Side-chain changes in an antibody Fv modelled against ABC-three component system middle component 6

A single tryptophan, the only one in the target, lay at the binding site among helical aliphatic residues and polar loops. The target was ABC-three component system middle component 6 from Pseudomonadaceae, possibly one domain of it.

Target sequence: MSMLTLDSDPVLNPVNIGAELISFMLSKESNRFQLDDLYRFVQGRFSVSYDVFAYTMDWLYLIGAVDMDERGVVQYAP

Starting Fv: VH: EVQLVQSGAEVKKPGESLKISCKGSGYDFTKSLIGWVRQMPGKGLEWMGLIILIISGIEYSPSFQGQVTISADKSITTAYLQWSSLKASDTAMYYCARLEKDRGLRVRSWGQGTLVTVSS VL: DIVMTQTPLSSPVTLGQPASISCRSSQSLTDSDGYVYLSWLQQRPGQPPRLLIYEGSNRVSGVPDRFSGSGAGTDFTLKISRVEAEDVGVYYCMQNVGTKYTFGGGTKVEIK

Predicted complex (target, then binder):
């Protein structure tokens, strides 16, 4: 069984993933993103699981960095 | 009233460290971004990078990656630009700018500038 | 990177006469619904830059109407219809598509 530890890959730090997500969102003309599109971006860049992505998105929402609607549309909130 | 107030002019020697500041007031500091712009004597404007304050995310222009450090202390609404070892070529005026996301990132206000002079 | 090419480098002008500054980008700054990611900055001698025009043609509140911006796609123009002494300075075009601004090289407007 393979163990994934934070010690072995600091790039998997939720803060780093969150910063890349926000930078990605800020770099686009639209401020409306499908949750799936954000996941595909970070998966391609960091090879993170959906669980890590979901935790990161929940944290971004909690700190006020993004808004999410019931259809899974995400916006940069600030 | 929204203000960005930068630290005072600096005269330094090559090899010395330096940290200059940009203090924001009159707005919700964390809802904005702070960008840094260099202007070498008699030259145009150069984008250095920015900090996304809500997440403390930092982006550098490639020319400045590894040359400077951008940071902030949200508790005192202050952004920083820092060198570990100054070079004579770092002699320039440095501006901070407050940015807010609209369709694109729009500059809303500028600091007054910090002149950094690095000479033997 | 989006390269911004600005001409002329210097624009000496007689008081009361027009000035025209050109900016060309290496890729379109106009999106599909017509939004324009082009701004113009003014830097008076000894002062920080200030925003004059955003979205290609919108004047910031307090900017005199003798300043006008036009253009789309890759070609943009800033015009000063009647140059006044207070207009002396350097003008920059700037793109704001993403998180990395790039600037034109600047145009120095001066009274001859």
């Amino acid at each position: 069984m393979s163990m994934l530890t934070l010690d072995s890959d600091p790039v998997l730090n939720p803060v780093n993933i969150g910063a890349e997500l926000i930078s990605f969102m800020l770099s686009k003309e639209s401020n409306r993103f499908q949750l799936d599109d954000l996941y595909r971006f970070v998966q391609g860049r960091f090879s993170v699981s959906y669980d890590v992505f979901a935790y990161t998105m929940d944290w971004l929402y909690l700190i006020g960095a993004v808004d999410m609607d019931e259809r899974g549309v995400v916006q940069y909130a600030p | 009233e929204v203000q960005l107030v930068q630290s005072g002019a600096e005269v330094k020697k090559p090899g010395e460290s330096l940290k200059i500041s940009c203090k924001g007031s009159g707005y919700d500091f964390t809802k904005s971004l702070i960008g840094w712009v260099r202007q070498m004597p008699g030259k145009g404007l150069e984008w250095m990078g920015l900090i996304i304050l809500i997440i403390s995310g930092i982006e550098y222009s490639p020319s400045f990656q590894g040359q400077v450090t951008i940071s902030a202390d949200k508790s005192i609404t202050t952004a920083y630009l820092q060198w570990s070892s100054l070079k004579a070529s770092d002699t320039a005026m440095y501006y901070c700018a407050r940015l807010e996301k609209d369709r694109g990132l729009r500059v809303r206000s500028w600091g007054q500038g910090t002149l950094v002079t690095v000479s033997s | 990177d989006i390269v911004m090419t600005q001409t002329p480098l210097s624009s000496p002008v007689t008081l009361g006469q027009p000035a025209s500054i050109s900016c060309r980008s290496s890729q379109s700054l106009t999106d599909s619904d017509g939004y324009v990611y082009l701004s113009w900055l003014q830097q008076r001698p000894g002062q920080p830059p200030r925003l004059l025009i955003y979205e290609g043609s919108n004047r910031v509140s307090g900017v005199p109407d003798r300043f006008s911006g036009s253009g789309a796609g890759t070609d943009f123009t800033l015009k000063i219809s009647r140059v006044e002494a207070e207009d002396v300075g350097v003008y920059y075009c700037m793109q704001n598509v993403g998180t990395k601004y790039t600037f034109g090289g600047g145009t120095k407007v001066e009274i001859k």

All structures and binding effects described here were computed, not measured. Binder residues carry HC (heavy chain) or LC (light chain) and are numbered sequentially along each chain; unprefixed residues belong to the target.

Initially, HC Ile52, HC Ile54 and HC Ile55 in CDR-H2 made nonpolar contacts, the last reaching Trp59, while HC Lys101 in CDR-H3 hydrogen-bonded to the target backbone. Each mutant was made from the best design so far, termed the working design.

1. Our calculations indicated that HC K101W/HC R103H/LC G98H was roughly neutral toward complex formation. HC Trp101 kept the lysine's hydrogen bond to the Lys28 backbone, lost that to Leu26 and added packing against Asn31. The other two positions remained peripheral. Gains and losses may have cancelled, and the starting design was retained.

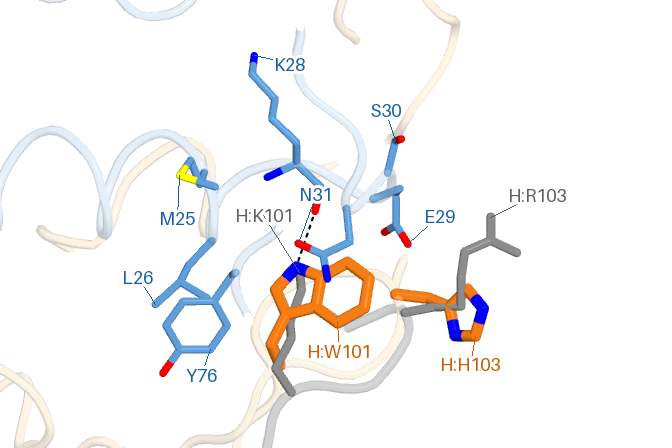
HC K101W/HC R103H near Leu26, Lys28 and Asn31, with old side chains gray, new ones orange and target residues blue. In every panel, a dashed line is a polar contact in that particular model; the text follows the consensus of the predictions, so the two can differ.

2. HC I54V was predicted to make the Fv bind about the same. Valine, one carbon shorter but likewise branched and nonpolar, preserved the contacts with Ala65 and Pro78, suggesting that the extra carbon contributed little. The change was not kept.

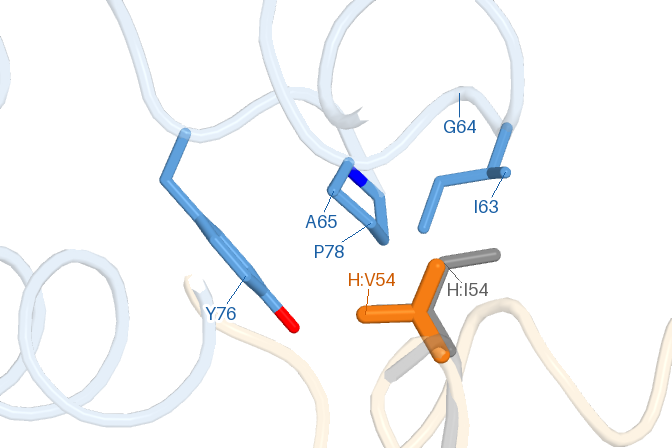
HC I54V beside Ala65, Tyr76 and Pro78.

3. Against the working design, HC I52Y was predicted to give a much poorer binder. Isoleucine had rested against Ile22 and Leu26, whereas the mutant could not be placed reliably. The larger, rigid ring was apparently not accommodated in these otherwise unchanged surroundings, and the mutant was set aside.

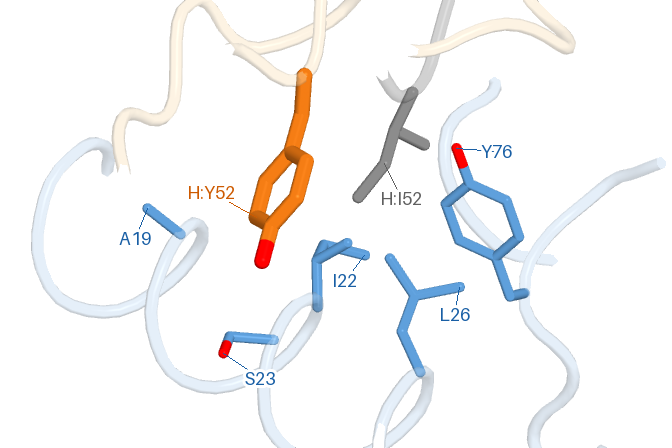
HC I52Y near Ala19, Ile22, Ser23 and Leu26.

4. Our calculations indicated that HC K31Y/HC I52Y/LC Y37H favored complex formation. Where HC Lys31 had only grazed Pro78, HC Tyr31 lay against Gly64, Ala65, Tyr76 and Ala77, hydrogen-bonding to the Gly64 backbone and, through its own backbone, to Tyr76. HC Tyr52 contacted Ala19 and Ile22 and hydrogen-bonded to Ser23, while LC His37 gave up the former tyrosine's contact with Glu29. The pose shifted, bringing HC Leu105 onto Leu26 and moving HC Glu59 from Ser23 toward the like-charged Glu20. Since HC I52Y had fared badly alone, one or both companion changes presumably enabled a pose that suited the ring. This mutant became the working design.

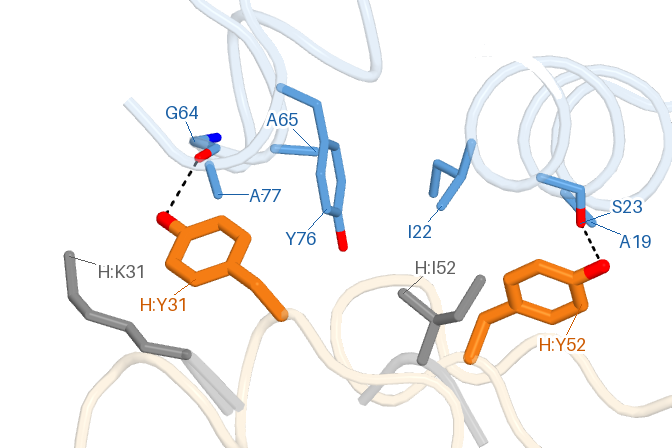
HC K31Y/HC I52Y with Ala19, Ile22, Ser23, Gly64 and Tyr76.

5. HC L33T made the Fv bind far worse in the model and was discarded. Leucine had packed against Leu26; with threonine, no dependable pose emerged. A shorter, more polar side chain probably could not maintain this leucine pairing.

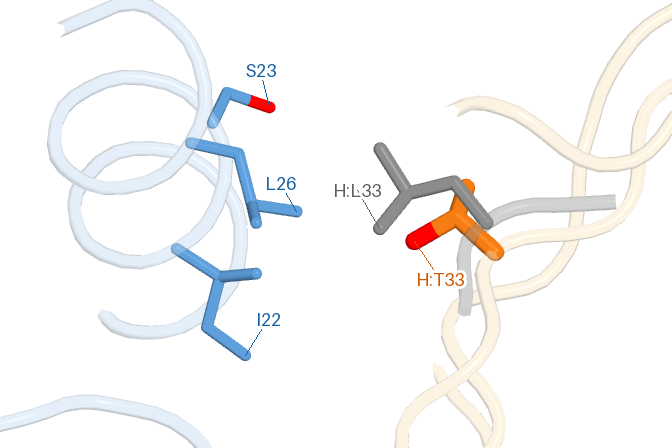
HC L33T, overlaid on the earlier pose, near Ile22, Ser23 and Leu26.

6. Relative to the working design, HC I54W/HC R103K/LC T99L left a much poorer predicted binder, with an uncertain orientation. HC Ile54 had contacted Ala65 and Tyr76, HC Arg103 had formed a salt bridge with Glu29, and LC Thr99 had skimmed Ser23. Lysine conserved the charge, so crowding by tryptophan was one plausible cause, but the changes were not separated. None was kept.

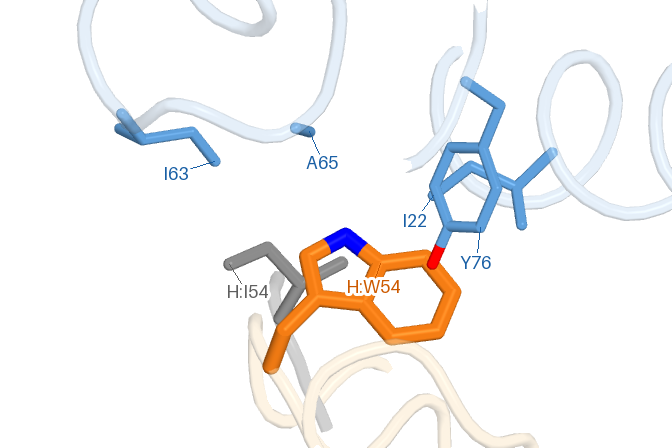
HC I54W, overlaid on the earlier pose, near Ile63, Ala65 and Tyr76.

7. Calculations indicated that HC Y52W/HC I55K/HC G104Y strongly disfavored complex formation. HC Tyr52 and HC Ile55 had covered Ala19 and Ile22, and HC Gly104 had shared a backbone hydrogen bond with Ser27. No reliable complex was obtained. A charge facing the nonpolar patch around Trp59, or added bulk at either other position, could have been responsible. The working design stood.

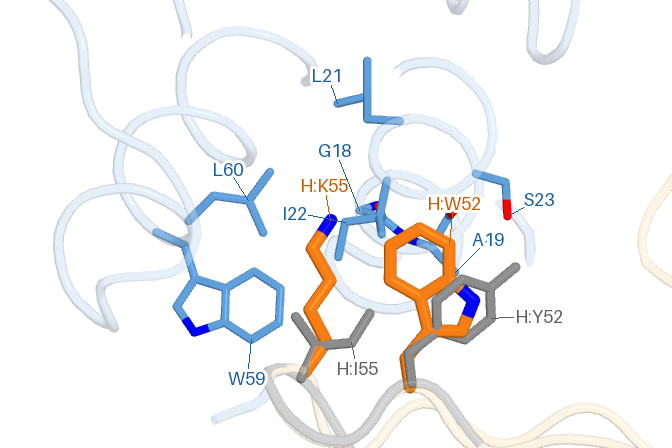
HC Y52W/HC I55K, overlaid on the earlier pose, near Ala19, Ile22 and Trp59.

8. HC Y31M/HC S32Y/HC Y52L was predicted to make binding far worse. It removed both tyrosines whose side chains had hydrogen-bonded to Gly64 and Ser23, and put a ring where HC Ser32 had scarcely reached Tyr76. Methionine and leucine lack the hydroxyl and flat face of tyrosine, which may explain why the pose became uncertain, although the new ring could also have interfered. The mutant was dropped.

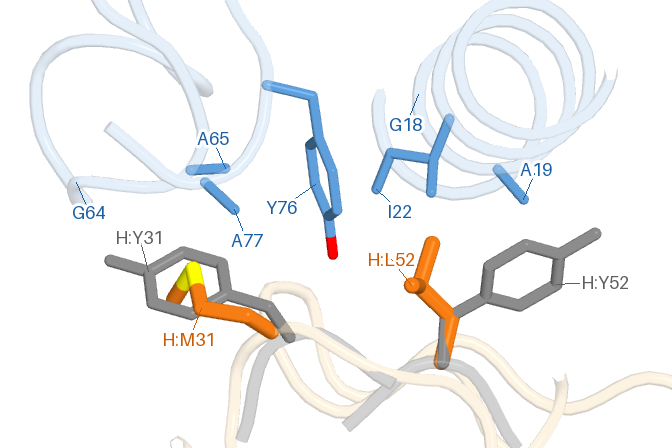
HC Y31M/HC Y52L, overlaid on the earlier pose, near Ala19, Ile22, Gly64 and Tyr76.

9. Against the working design, HC K101E/HC L105G/LC D33S was computed to be a much poorer binder and was rejected. HC Lys101 had donated hydrogen bonds to the backbone of Met25, Lys28 and Ser30, which a carboxylate cannot do. Glycine removed the side chain that had met Ser23 and Leu26, and serine removed the charge paired with Lys28. Any of these losses might account for the lack of a credible pose.

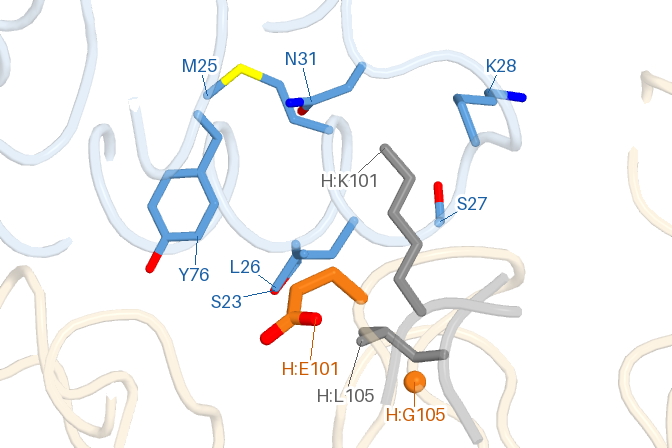
HC K101E/HC L105G, overlaid on the earlier pose, near Ser23, Met25, Leu26 and Lys28.

10. Our calculations indicated that HC Y31V/HC R103K/HC G104D strongly disfavored association, and the new contacts could not be assigned. Valine could not supply the tyrosine's hydrogen bond to Gly64, lysine may have altered the pairing with Glu29, and aspartate may have restricted the backbone where glycine had bonded to Ser27. The cause remained unresolved and the working design was unchanged.

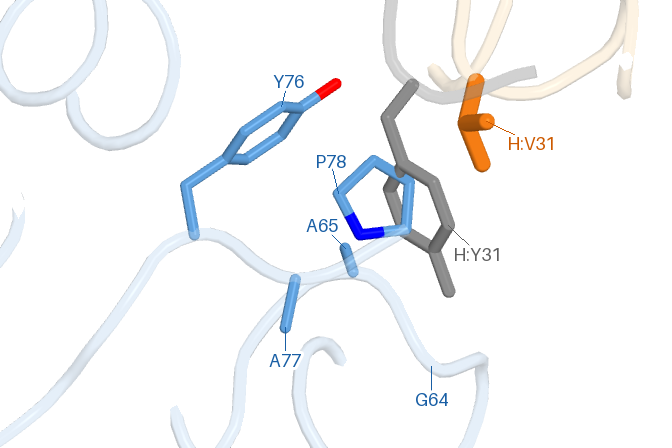
HC Y31V beside Gly64, Ala65, Tyr76 and Ala77.

11. HC R103G/LC Y35L/LC G98L was predicted to make the Fv bind better. HC Gly103 surrendered the salt bridge with Glu29, but two previously disengaged positions joined the interface: LC Leu35 lay against Lys28, and the LC Leu98 backbone hydrogen-bonded to Ser23. LC Asp31 also gained a salt bridge with Lys28, and LC His37 reached Ser27. Broader light-chain engagement apparently outweighed the lost ion pair, though no single change could be credited. All three were carried forward.

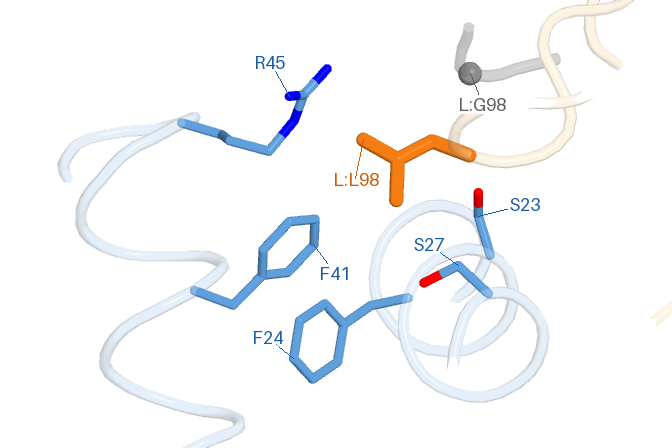
LC G98L near Ser23, Phe24, Ser27 and Phe41.

12. Compared with the new working design, HC Y52N gave a much poorer predicted binder and was not adopted. Tyrosine had covered Ala19 and Ile22, whereas asparagine yielded no trustworthy placement. A small polar amide probably offered too little surface to this nonpolar helix face.

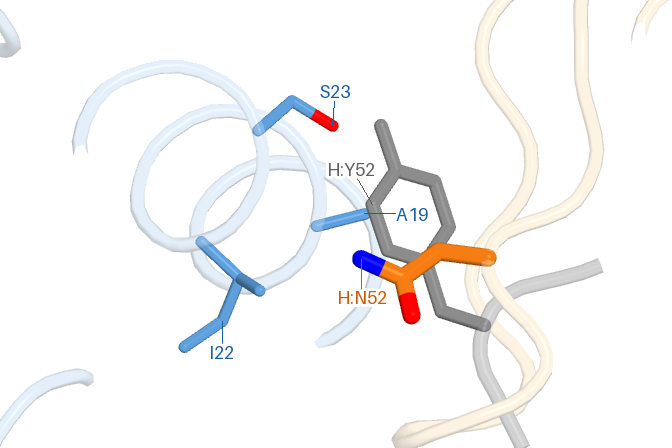
HC Y52N beside Ala19, Ile22 and Ser23.

13. Calculations indicated that HC Y52W/HC K101D/LC L98F strongly disfavored complex formation, leaving the pose undefined. Aspartate put a negative charge where lysine had bonded to backbone carbonyls of Met25, Lys28 and Ser30, a likely mismatch. The larger rings might also have disturbed packing at Ala19 and Ile22 or the LC Leu98 backbone bond to Ser23. None of the changes was retained.

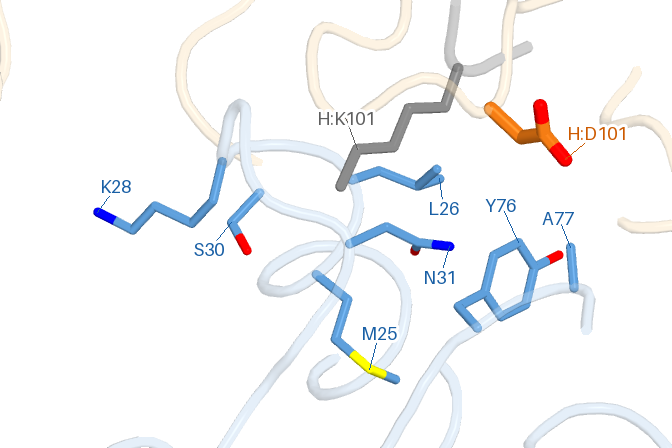
HC K101D, overlaid on the earlier pose, near Met25, Lys28 and Ser30.

14. HC L33Y made modelled binding far worse and was discarded. The leucine's contact with Leu26 gave way to an unreliable pose. Because the smaller threonine had fared similarly, this position seemed to need both the size and the aliphatic character of leucine.

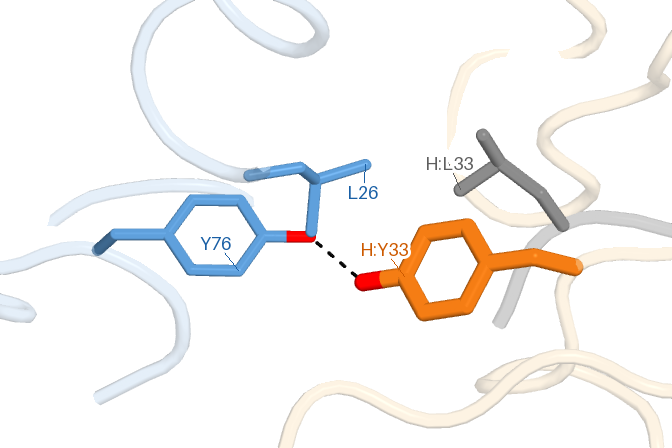
HC L33Y beside Leu26 and Tyr76.

15. Against the working design, HC Y31K/HC I54Y/HC G104S was predicted to leave a much poorer binder, with no settled orientation. Restoring lysine removed the ring spanning Gly64, Ala65 and the target's last three residues, while tyrosine added bulk where HC Ile54 had met Ala65. HC Gly104 had no persistent contact by then, but its flexibility may have mattered. These effects could not be separated, and the mutant was dropped.

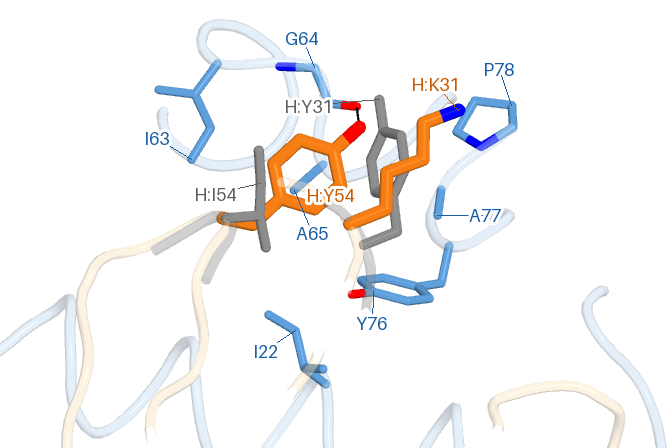
HC Y31K/HC I54Y, overlaid on the earlier pose, near Gly64, Ala65, Tyr76 and Pro78.

16. Our calculations indicated that LC Y101I favored complex formation, and it was kept. Neither side chain steadily touched the target, so direct contacts did not explain the gain. Elsewhere, HC Lys101 reached Asn31 and HC Leu105 formed a backbone hydrogen bond with Leu26, while LC Leu98 and LC Thr99 lost hydrogen bonds to Ser23. The smaller residue may have let neighboring loops settle differently.

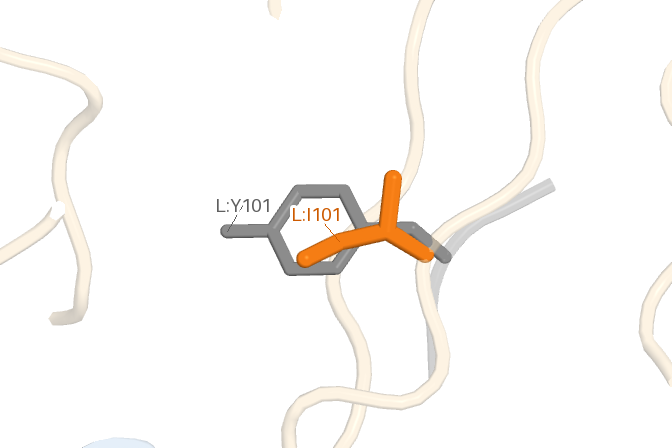
LC Y101I, with no target residue near enough to be drawn.

Mutant 16 was the best design overall and was predicted to bind far better than the start. It carried HC K31Y/I52Y/R103G and LC Y35L/Y37H/G98L/Y101I.

Final Fv: VH: EVQLVQSGAEVKKPGESLKISCKGSGYDFTYSLIGWVRQMPGKGLEWMGLIYLIISGIEYSPSFQGQVTISADKSITTAYLQWSSLKASDTAMYYCARLEKDGGLRVRSWGQGTLVTVSS VL: DIVMTQTPLSSPVTLGQPASISCRSSQSLTDSDGLVHLSWLQQRPGQPPRLLIYEGSNRVSGVPDRFSGSGAGTDFTLKISRVEAEDVGVYYCMQNVLTKITFGGGTKVEIK

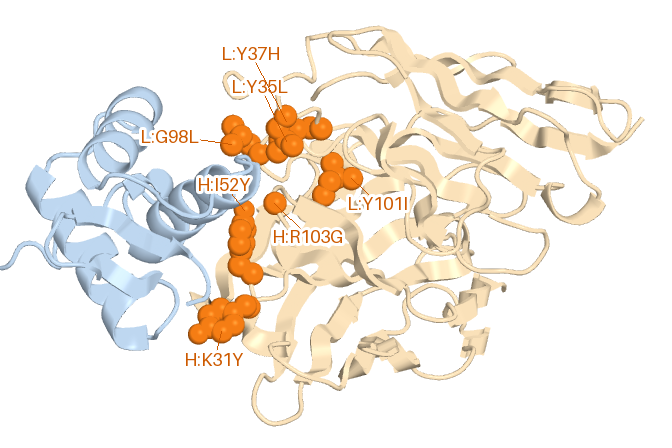
The final complex, with the target pale blue, the binder pale orange and side chains differing from the start as orange spheres.

The predictions favored a binder that covered the target's nonpolar surface with closely fitted side chains: HC Leu33 and HC Leu105 on Leu26, HC Tyr52 and HC Ile55 on Ala19 and Ile22, and a modest aliphatic residue at HC position 54 beside Ala65. Single changes supported HC Leu33 and HC Tyr52 most directly, although that tyrosine was favored only after arriving with HC K31Y/LC Y37H.

Along the target's loops, the favored designs placed HC Tyr31 at the Gly64 backbone, a hydrogen-bond donor, HC Lys101, at the carbonyls of Met25, Lys28 and Ser30, and LC Asp31 and LC Leu35 around Lys28. That evidence came from contacts and combined changes. Isoleucine was preferred to tyrosine at LC position 101, and the salt bridge to Glu29 was dispensable when the light chain engaged more broadly.

The predictions argued against threonine or tyrosine at HC position 33 and a small polar residue at HC position 52. Less certainly, because they were tested only in combination, acids at HC position 101, charge at HC position 55, large rings at HC position 54, tryptophan at HC position 52, and replacement of HC Tyr31 or HC Gly104 were also best avoided.